Designing a minibinder for neuronal calcium sensor 1

The target was neuronal calcium sensor 1, a calcium-binding protein of the EF-hand family. Its site was a long, largely hydrophobic groove formed mainly by helices, with charged residues along the rim.

Target sequence: MGKSNSKLKPEVVEELTRKTYFTEKEVQQWYKGFIKDCPSGQLDSAGFQKIYKQFFPFGDPTKFATFVFNVFDENKDGRIEFSEFIQALSVTSRGTLDEKLRWAFKLYDLDNDGYITRDEMLNIVDAIYQMVGNTVELPEEENTPEKRVDRIFAMMDKPPDLRSELRAWSDLGD

The starting binder had 64 residues in three helices, the second of which lay along the groove.

Starting sequence: MEELKKRIEELEEKLFSKPDPSFRQILKYLIVKIVFDFFYFFKDEGGKRIIKFLLEKFREILSQ

Co-folded model of the target and the binder:
């Protein structure tokens, strides 16, 4: 039922191909995939978290999924629509280095000032560690979020500006 | 980390070549990509282990 209605209107396809790095064919392909799992065309935070919990039954991906959801939900209405999803996919997969950096900062830097505090870094590392749980054996010097963050900041002690190092990474990563 | 970057690029190519990839497959790719981009800068052993775990866990994207 309903596969005949799995195509976007031409004007929407044109708009999305202008806003993303995808072709019209790719936009329709992504839309088909989105509607299969989200027939309403919208996905709320609880639904997003439920999908992530299915991926990680022995961990707790709730915190990580919330961070990702909040970056997708640009208009802050508590729902991800296809247009928000496809634009995020475009940036993360095919974006310029500047676009990828800005998207990554949305995950790390809640006040969007270009600096990642220890607490912000700790929150992200904690979210990742909760998601993978005990299924990954980590080195003793990195086996808690606090140890990892302390290690990261110790490595950066002499250049204290994490944004400067992330920009250098961005230039090297394509 | 460079070998892991190549594995992620191969996963990306397979996913983008599918005629109608599922939303769940796309989300698996995004998890790997976001975690990789986060740890790429630090190039430490813990980050590599996490990324390798994610790539193995989501191997079925590669098999479909």
């Amino acid at each position: 039922m309903g596969k005949s209605n799995s195509k976007l209107k031409p004007e929407v396809v044109e708009e999305l191909t202008r806003k993303t790095y995808f072709t019209e064919k790719e936009v329709q392909q992504w839309y088909k995939g989105f509607i299969k799992d989200c027939p309403s065309g919208q996905l709320d935070s609880a639904g997003f978290q439920k999908i992530y919990k299915q991926f990680f039954p022995f961990g707790d991906p709730t915190k990580f999924a919330t961070f990702v959801f909040n970056v997708f939900d640009e208009n802050k209405d508590g729902r991800i629509e296809f247009s928000e999803f496809i634009q995020a996919l475009s940036v993360t997969s095919r974006g310029t280095l500047d676009e990828k950096l800005r998207w990554a900062f949305k995950l790390y830097d809640l006040d969007n000032d270009g600096y990642i505090t220890r607490d912000e870094m700790l929150n992200i590392v904690d979210a990742i560690y909760q998601m993978v749980g005990n299924t990954v054996e980590l080195p003793e010097e990195e086996n808690t979020p606090e140890k990892r963050v302390d290690r990261i900041f110790a490595m950066m002690d002499k250049p204290p500006d994490l944004r400067s190092e992330l920009r250098a990474w961005s230039d090297l990563g394509d | 980390m460079e070998e892991l970057k190549k594995r992620i690029e191969e996963l990306e190519e397979k996913l983008f070549s599918k005629p109608d990839p599922s939303f769940r497959q796309i989300l698996k790719y995004l998890i790997v990509k976001i975690v990789f981009d986060f740890f790429y800068f630090f190039k430490d052993e813990g980050g590599k282990r996490i990324i390798k775990f994610l790539l193995e866990k989501f191997r079925e994207i590669l098999s479909q």

All structures and binding outcomes here were computed, and none was measured in an assay. Each variant was built on the incumbent, the best design up to that point, and compared with it.

1. V35F/E45K was flagged for a large predicted loss of affinity. The binder's Val35, in helix 2, had rested against target Phe64, and its Glu45, in helix 3, against target Pro139. The variant could not be placed reliably, so its contacts explained nothing. Crowding by the new ring and the charge reversal were both possible causes.

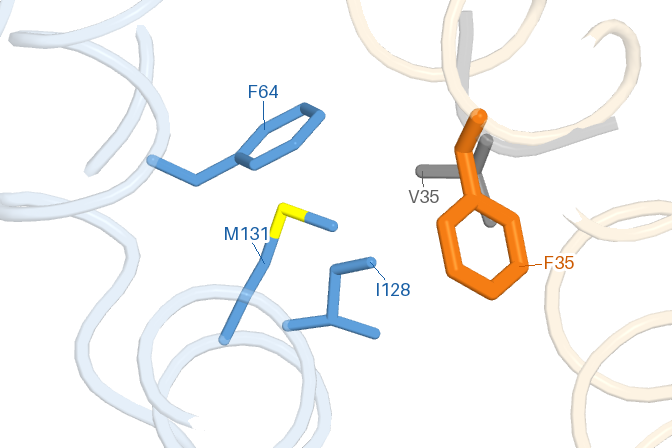
V35F near target Phe64, Ile128 and Met131, with the old side chain gray, the new one orange and target residues blue. Throughout, dashed lines are the polar contacts of just the one model drawn; only those that persist from model to model count as bonds in the text.

2. With K5R/K28F, binding was expected to increase greatly. In binder helix 2, Lys28 had touched target Phe55, whereas Phe28 reached both Phe55 and Phe56. In helix 1, Lys5 had formed a salt bridge with target Asp174, but Arg5 found no lasting partner. A ring nestled against an aromatic patch was the likelier source of the gain, though neither change was tested alone. Both were carried forward.

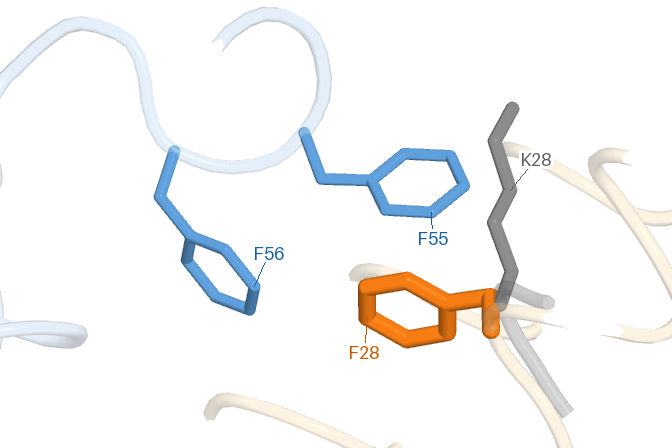
K28F beside target Phe55 and Phe56.

3. R24Q/I31D left the incumbent as the better predicted binder. Binder Gln24, early in helix 2, preserved the arginine's hydrogen bond to target Gln54. Further along, Asp31 hydrogen-bonded to target Tyr52 but gave up the isoleucine's contacts with Phe55, Phe56 and Met131. That bond probably could not repay the cost of putting a carboxylate among hydrophobic side chains.

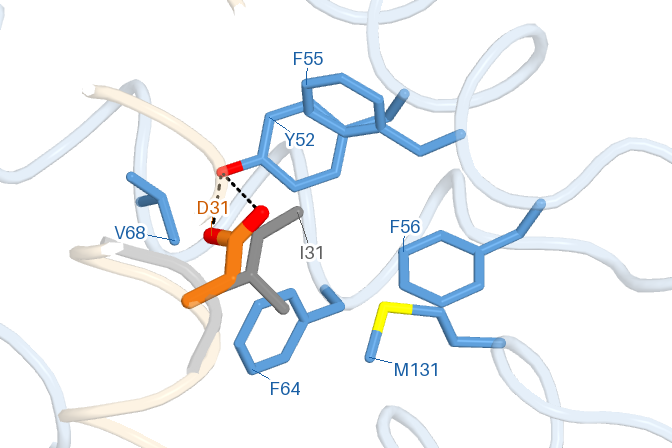
I31D among target Tyr52, Phe55, Phe56, Phe64 and Met131.

4. K18L/L30Q was flagged for a predicted gain in affinity. Binder loop residue 18 only grazed target Gln29, before and after. In helix 2, Leu30 had lain against target Phe72 and Thr92; Gln30 kept Phe72, added Leu89 and hydrogen-bonded to Thr92. A neutral amide may have suited this spot because a hydroxyl was within reach. Salt bridges also appeared from binder Asp20 and Arg24 to target Lys32 and Asp37, respectively, so the credit could not be assigned. This variant became the incumbent.

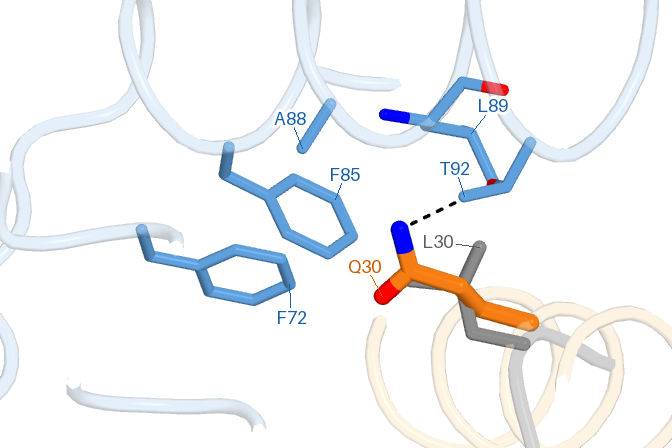
L30Q with target Phe72, Phe85, Ala88, Leu89 and Thr92.

5. With I34E/D37W, binding was expected to fall sharply. Binder Ile34, midway along helix 2, had sat against target Phe64, Val68 and Trp103; Glu34 met Val68 and Leu107 but neither ring. Binder Trp37 traded the aspartate's salt bridge with target Lys100 for contact with Ala104. The pair apparently put charge in a greasy pocket while removing it where it had a partner.

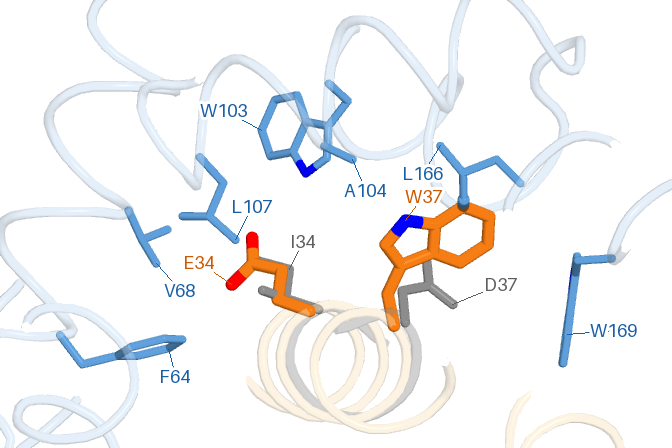
I34E/D37W near target Phe64, Val68, Trp103, Ala104 and Leu107.

6. Against I26T/V35M, the incumbent was predicted to bind better. Binder Ile26, in helix 2, had touched target Trp30, Phe85 and Leu89, of which the smaller, more polar threonine retained only Trp30. Binder Met35 kept target Phe64 and added Ile128. Poorer filling at position 26 plausibly outweighed that addition, though a larger residue at 35 had also featured in variant 1.

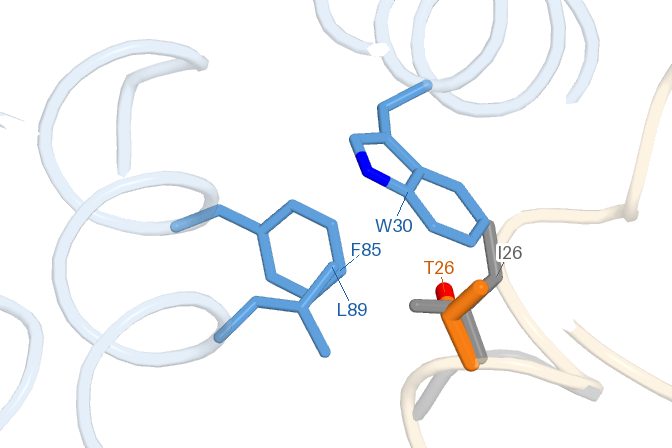
I26T beside target Trp30, Phe85 and Leu89.

7. I31P/K33Y was flagged for a predicted affinity loss. Binder Pro31 kept target Tyr52 and met Phe64, but left Phe55 and Phe56. Binder Tyr33 lay against target Thr92 and Lys100, removing the like-charge pairing of Lys33 with Lys100. Any relief was probably outweighed by a mid-helix proline, which lacks a backbone amide hydrogen and, like Asp31, failed to cover the aromatic patch.

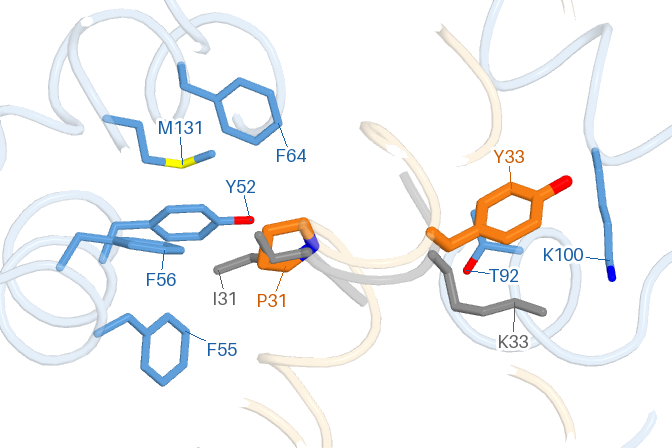
I31P/K33Y near target Tyr52, Phe55, Phe56, Phe64, Thr92 and Lys100.

8. With F38K/I61V, modelled binding dropped steeply. Binder Phe38, in helix 2, had occupied a pocket of target Tyr108, Met121, Ile124, Val125 and Ile128, and Lys38 held on to Tyr108 alone. In helix 3, Val61 touched target Phe55 just as isoleucine had. Replacing the ring with a charge in that hydrophobic pocket was the likely main cost.

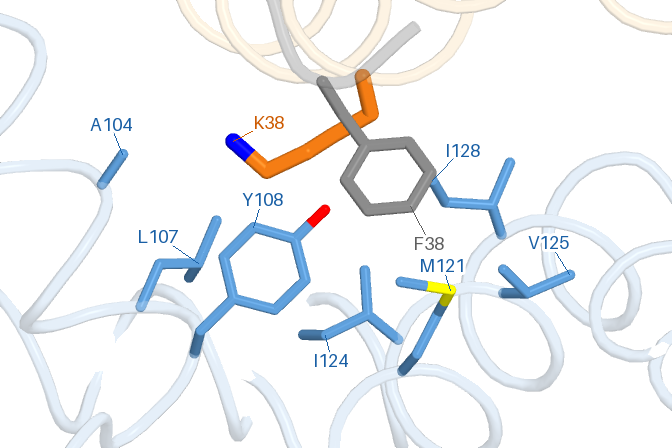
F38K with target Tyr108, Met121, Ile124, Val125 and Ile128.

9. F41P/K43G was predicted to bind less well than the incumbent. Binder Phe41, late in helix 2, had contacted target Leu97, Lys100 and Leu101, whereas proline met only Glu165. Binder loop residue 43 had no consistent partner as lysine or glycine. Neighbouring binder Phe42 also lost target Tyr108, suggesting that the disturbance spread beyond the missing ring.

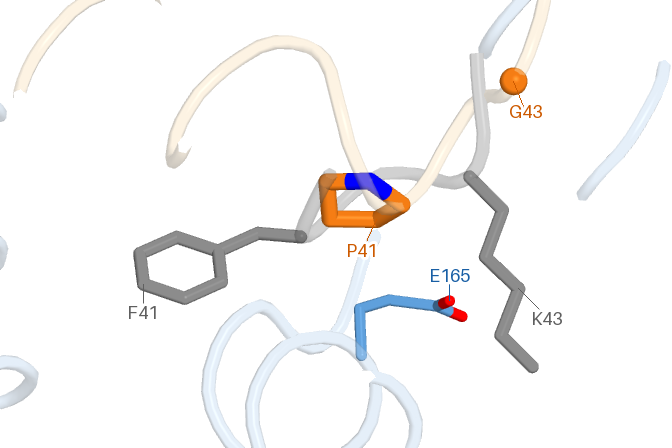
F41P/K43G near target Glu165, with the old binder superimposed on the new pose.

10. F38V/L54E was flagged for weaker predicted affinity. Binder Val38 retained target Tyr108, Ile124 and Ile128 but no longer reached Met121 or Val125. In helix 3, Glu54 lost the leucine's contact with target Phe56 and merely brushed Met131 and Val132. The setback was smaller than in the Lys38 variant, consistent with a pocket that tolerated a small hydrophobe better than a charge, although the accompanying changes differed.

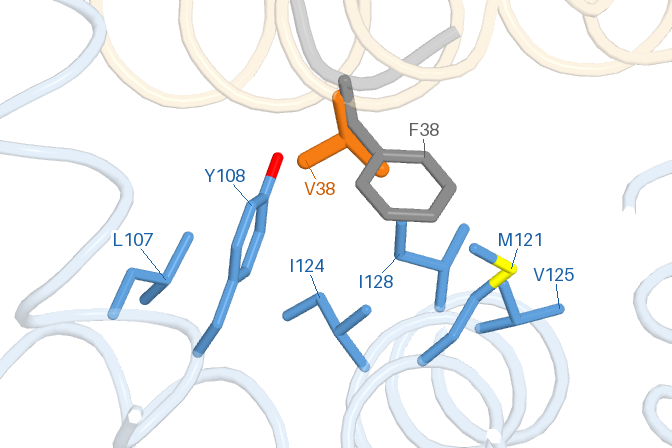
F38V with target Tyr108, Met121, Ile124, Val125 and Ile128.

11. With F16M/G46R, binding was expected to decrease. In binder helix 1, Met16 kept target Trp30 but lost the phenylalanine's contact with Arg94. In helix 3, Arg46 replaced a glycine that had scarcely met the target and formed salt bridges with target Glu141 and Glu142, while approaching the like-charged Arg151. Rim salt bridges often contribute little, and these may not have offset the repulsion or the lost ring.

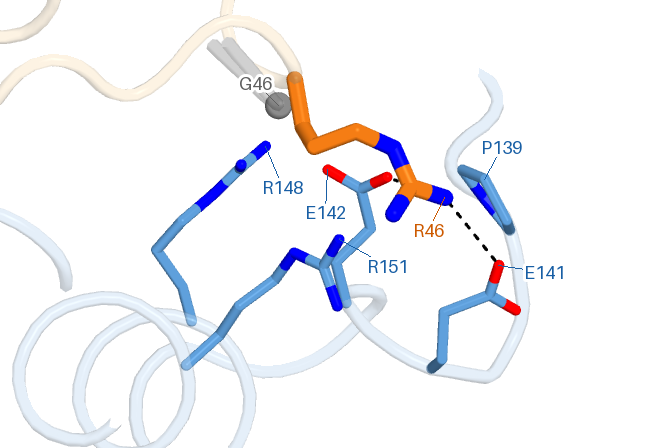
G46R among target Glu141, Glu142, Arg148 and Arg151.

12. Against R24L/Y29N, the incumbent was by far the better predicted binder. Binder Leu24 kept target Ile51 and Phe55 but forfeited the salt bridge to Asp37 and the hydrogen bond to Gln54. In the same helix, Tyr29 had covered target Leu89 and Ser93, while Asn29 only skimmed Ser93. Losing polar anchoring and aromatic coverage together might explain the size of the drop.

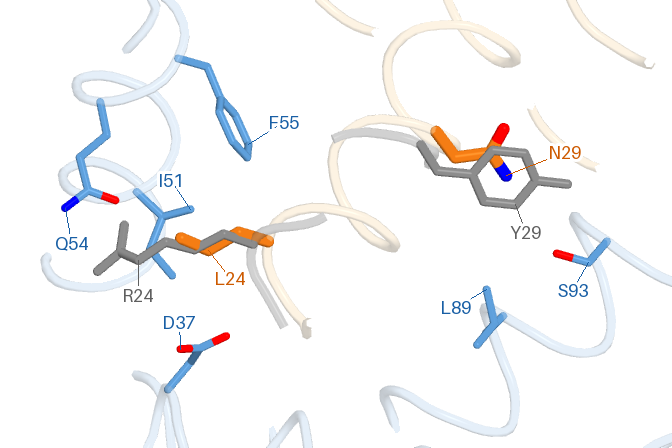
R24L/Y29N near target Asp37, Ile51, Gln54, Phe55, Leu89 and Ser93.

13. R24K/F41P was flagged for a predicted decline in affinity. Despite keeping the charge, binder Lys24 lost the target's Asp37 and Ile51, retaining Gln54 and Phe55. Arginine's broader head group may have been better at spanning the polar partners. Binder Pro41 again exchanged the ring's contacts for target Glu165, so the lysine's own cost remained uncertain.

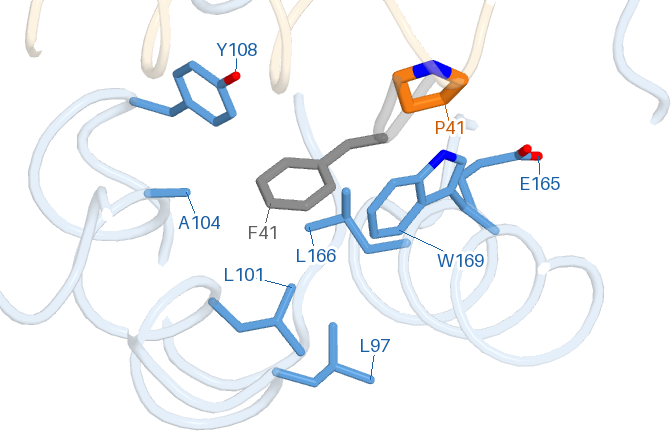
F41P near target Leu97, Leu101, Tyr108 and Glu165.

14. With K33Q/F41P, computed binding weakened. Binder Gln33 stayed against target Ser93 and removed the like-charge pairing with Lys100. Binder Pro41 had no stable partner, and Phe42 slipped from target Tyr108 and Met121. Every Pro41 variant had lost ground and separated Phe42 from Tyr108, which pointed to the proline as the common cause.

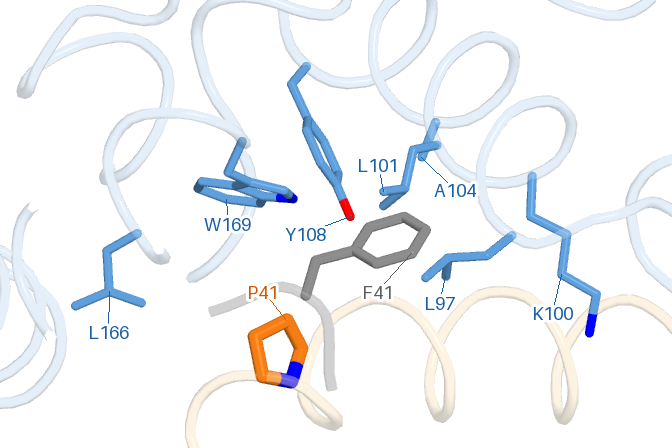
F41P near target Leu97, Lys100, Leu101 and Tyr108.

15. F16R/Q30F was predicted to be outperformed by the incumbent. Binder Arg16 lost target Trp30 and brought a positive charge near Arg94. Binder Phe30 added contacts with target Phe85 and Ala88 but could not hydrogen-bond to Thr92, and the salt bridge from binder Arg24 disappeared. Either change could have been responsible, so the larger hydrophobe at 30 was not ruled out.

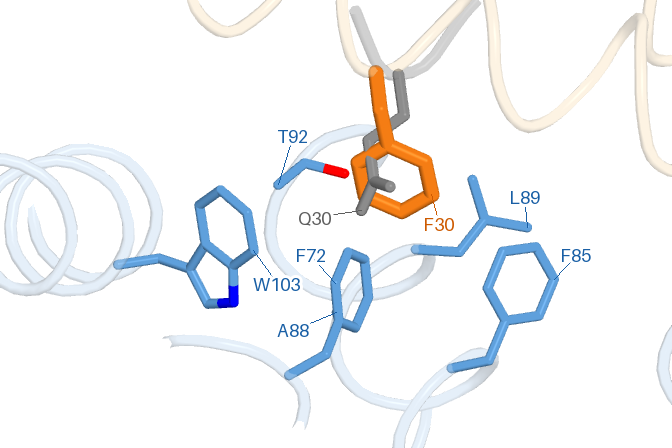
Q30F among target Phe72, Phe85, Ala88, Leu89 and Thr92.

16. E12W/I50V was flagged for lower predicted affinity. In binder helix 1, Trp12 settled against target Ser93, which the glutamate had only grazed, while Phe16 lost target Arg94. In helix 3, Ile50 had pressed against target Ile128 and Tyr129, but Val50 made only glancing contacts. The shorter side chain probably underfilled this patch, though the tryptophan may have contributed.

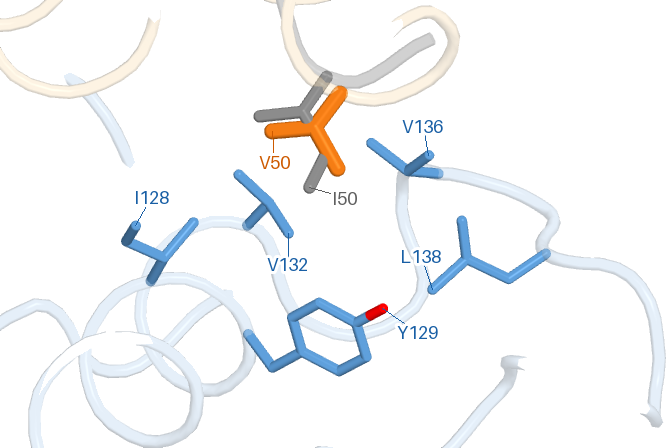
I50V near target Ile128, Tyr129, Val132, Val136 and Leu138.

The best design overall was variant 4, carrying K5R/K18L/K28F/L30Q. It had a confidently modelled interface and was predicted to bind far better than the starting design.

Final sequence: MEELRKRIEELEEKLFSLPDPSFRQILFYQIVKIVFDFFYFFKDEGGKRIIKFLLEKFREILSQ

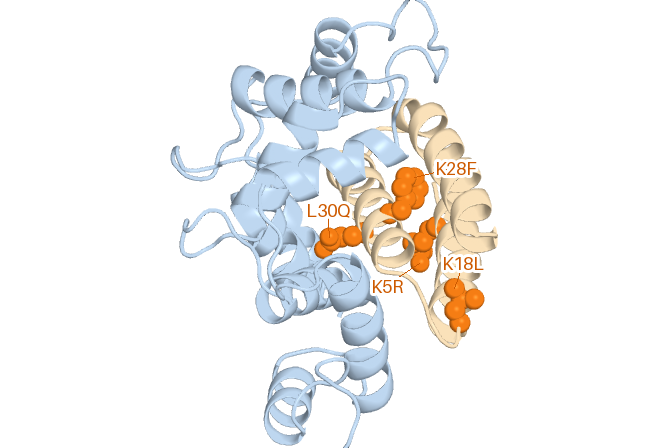
The final complex, with the target pale blue, the binder pale orange and side chains that differ from the start as orange spheres.

Because changes came in pairs, preferences at single positions remained inferences. The predictions favored an unbroken helix 2 with hydrophobes that filled the groove: binder Ile26, Ile31 and Ile34, and aromatic rings at 28 for target Phe55 and Phe56, at 29 for Leu89, at 38 for the pocket beside Tyr108, and at 41 for Leu97 and Leu101. Binder Phe16 and Ile50 extended this surface from the flanking helices. Binder Phe23 and Leu27 also made broad contacts, as did Phe42 and Phe53, but none was varied.

Polar residues were favored where they had a specific partner: binder Arg24 with target Asp37 and Gln54, binder Gln30 with target Thr92, and binder Asp37 with target Lys100. The predictions argued against charges at binder positions 31, 34 and 38, proline in helix 2, smaller side chains at the hydrophobic anchors, and giving up those anchors for new contacts at the rim.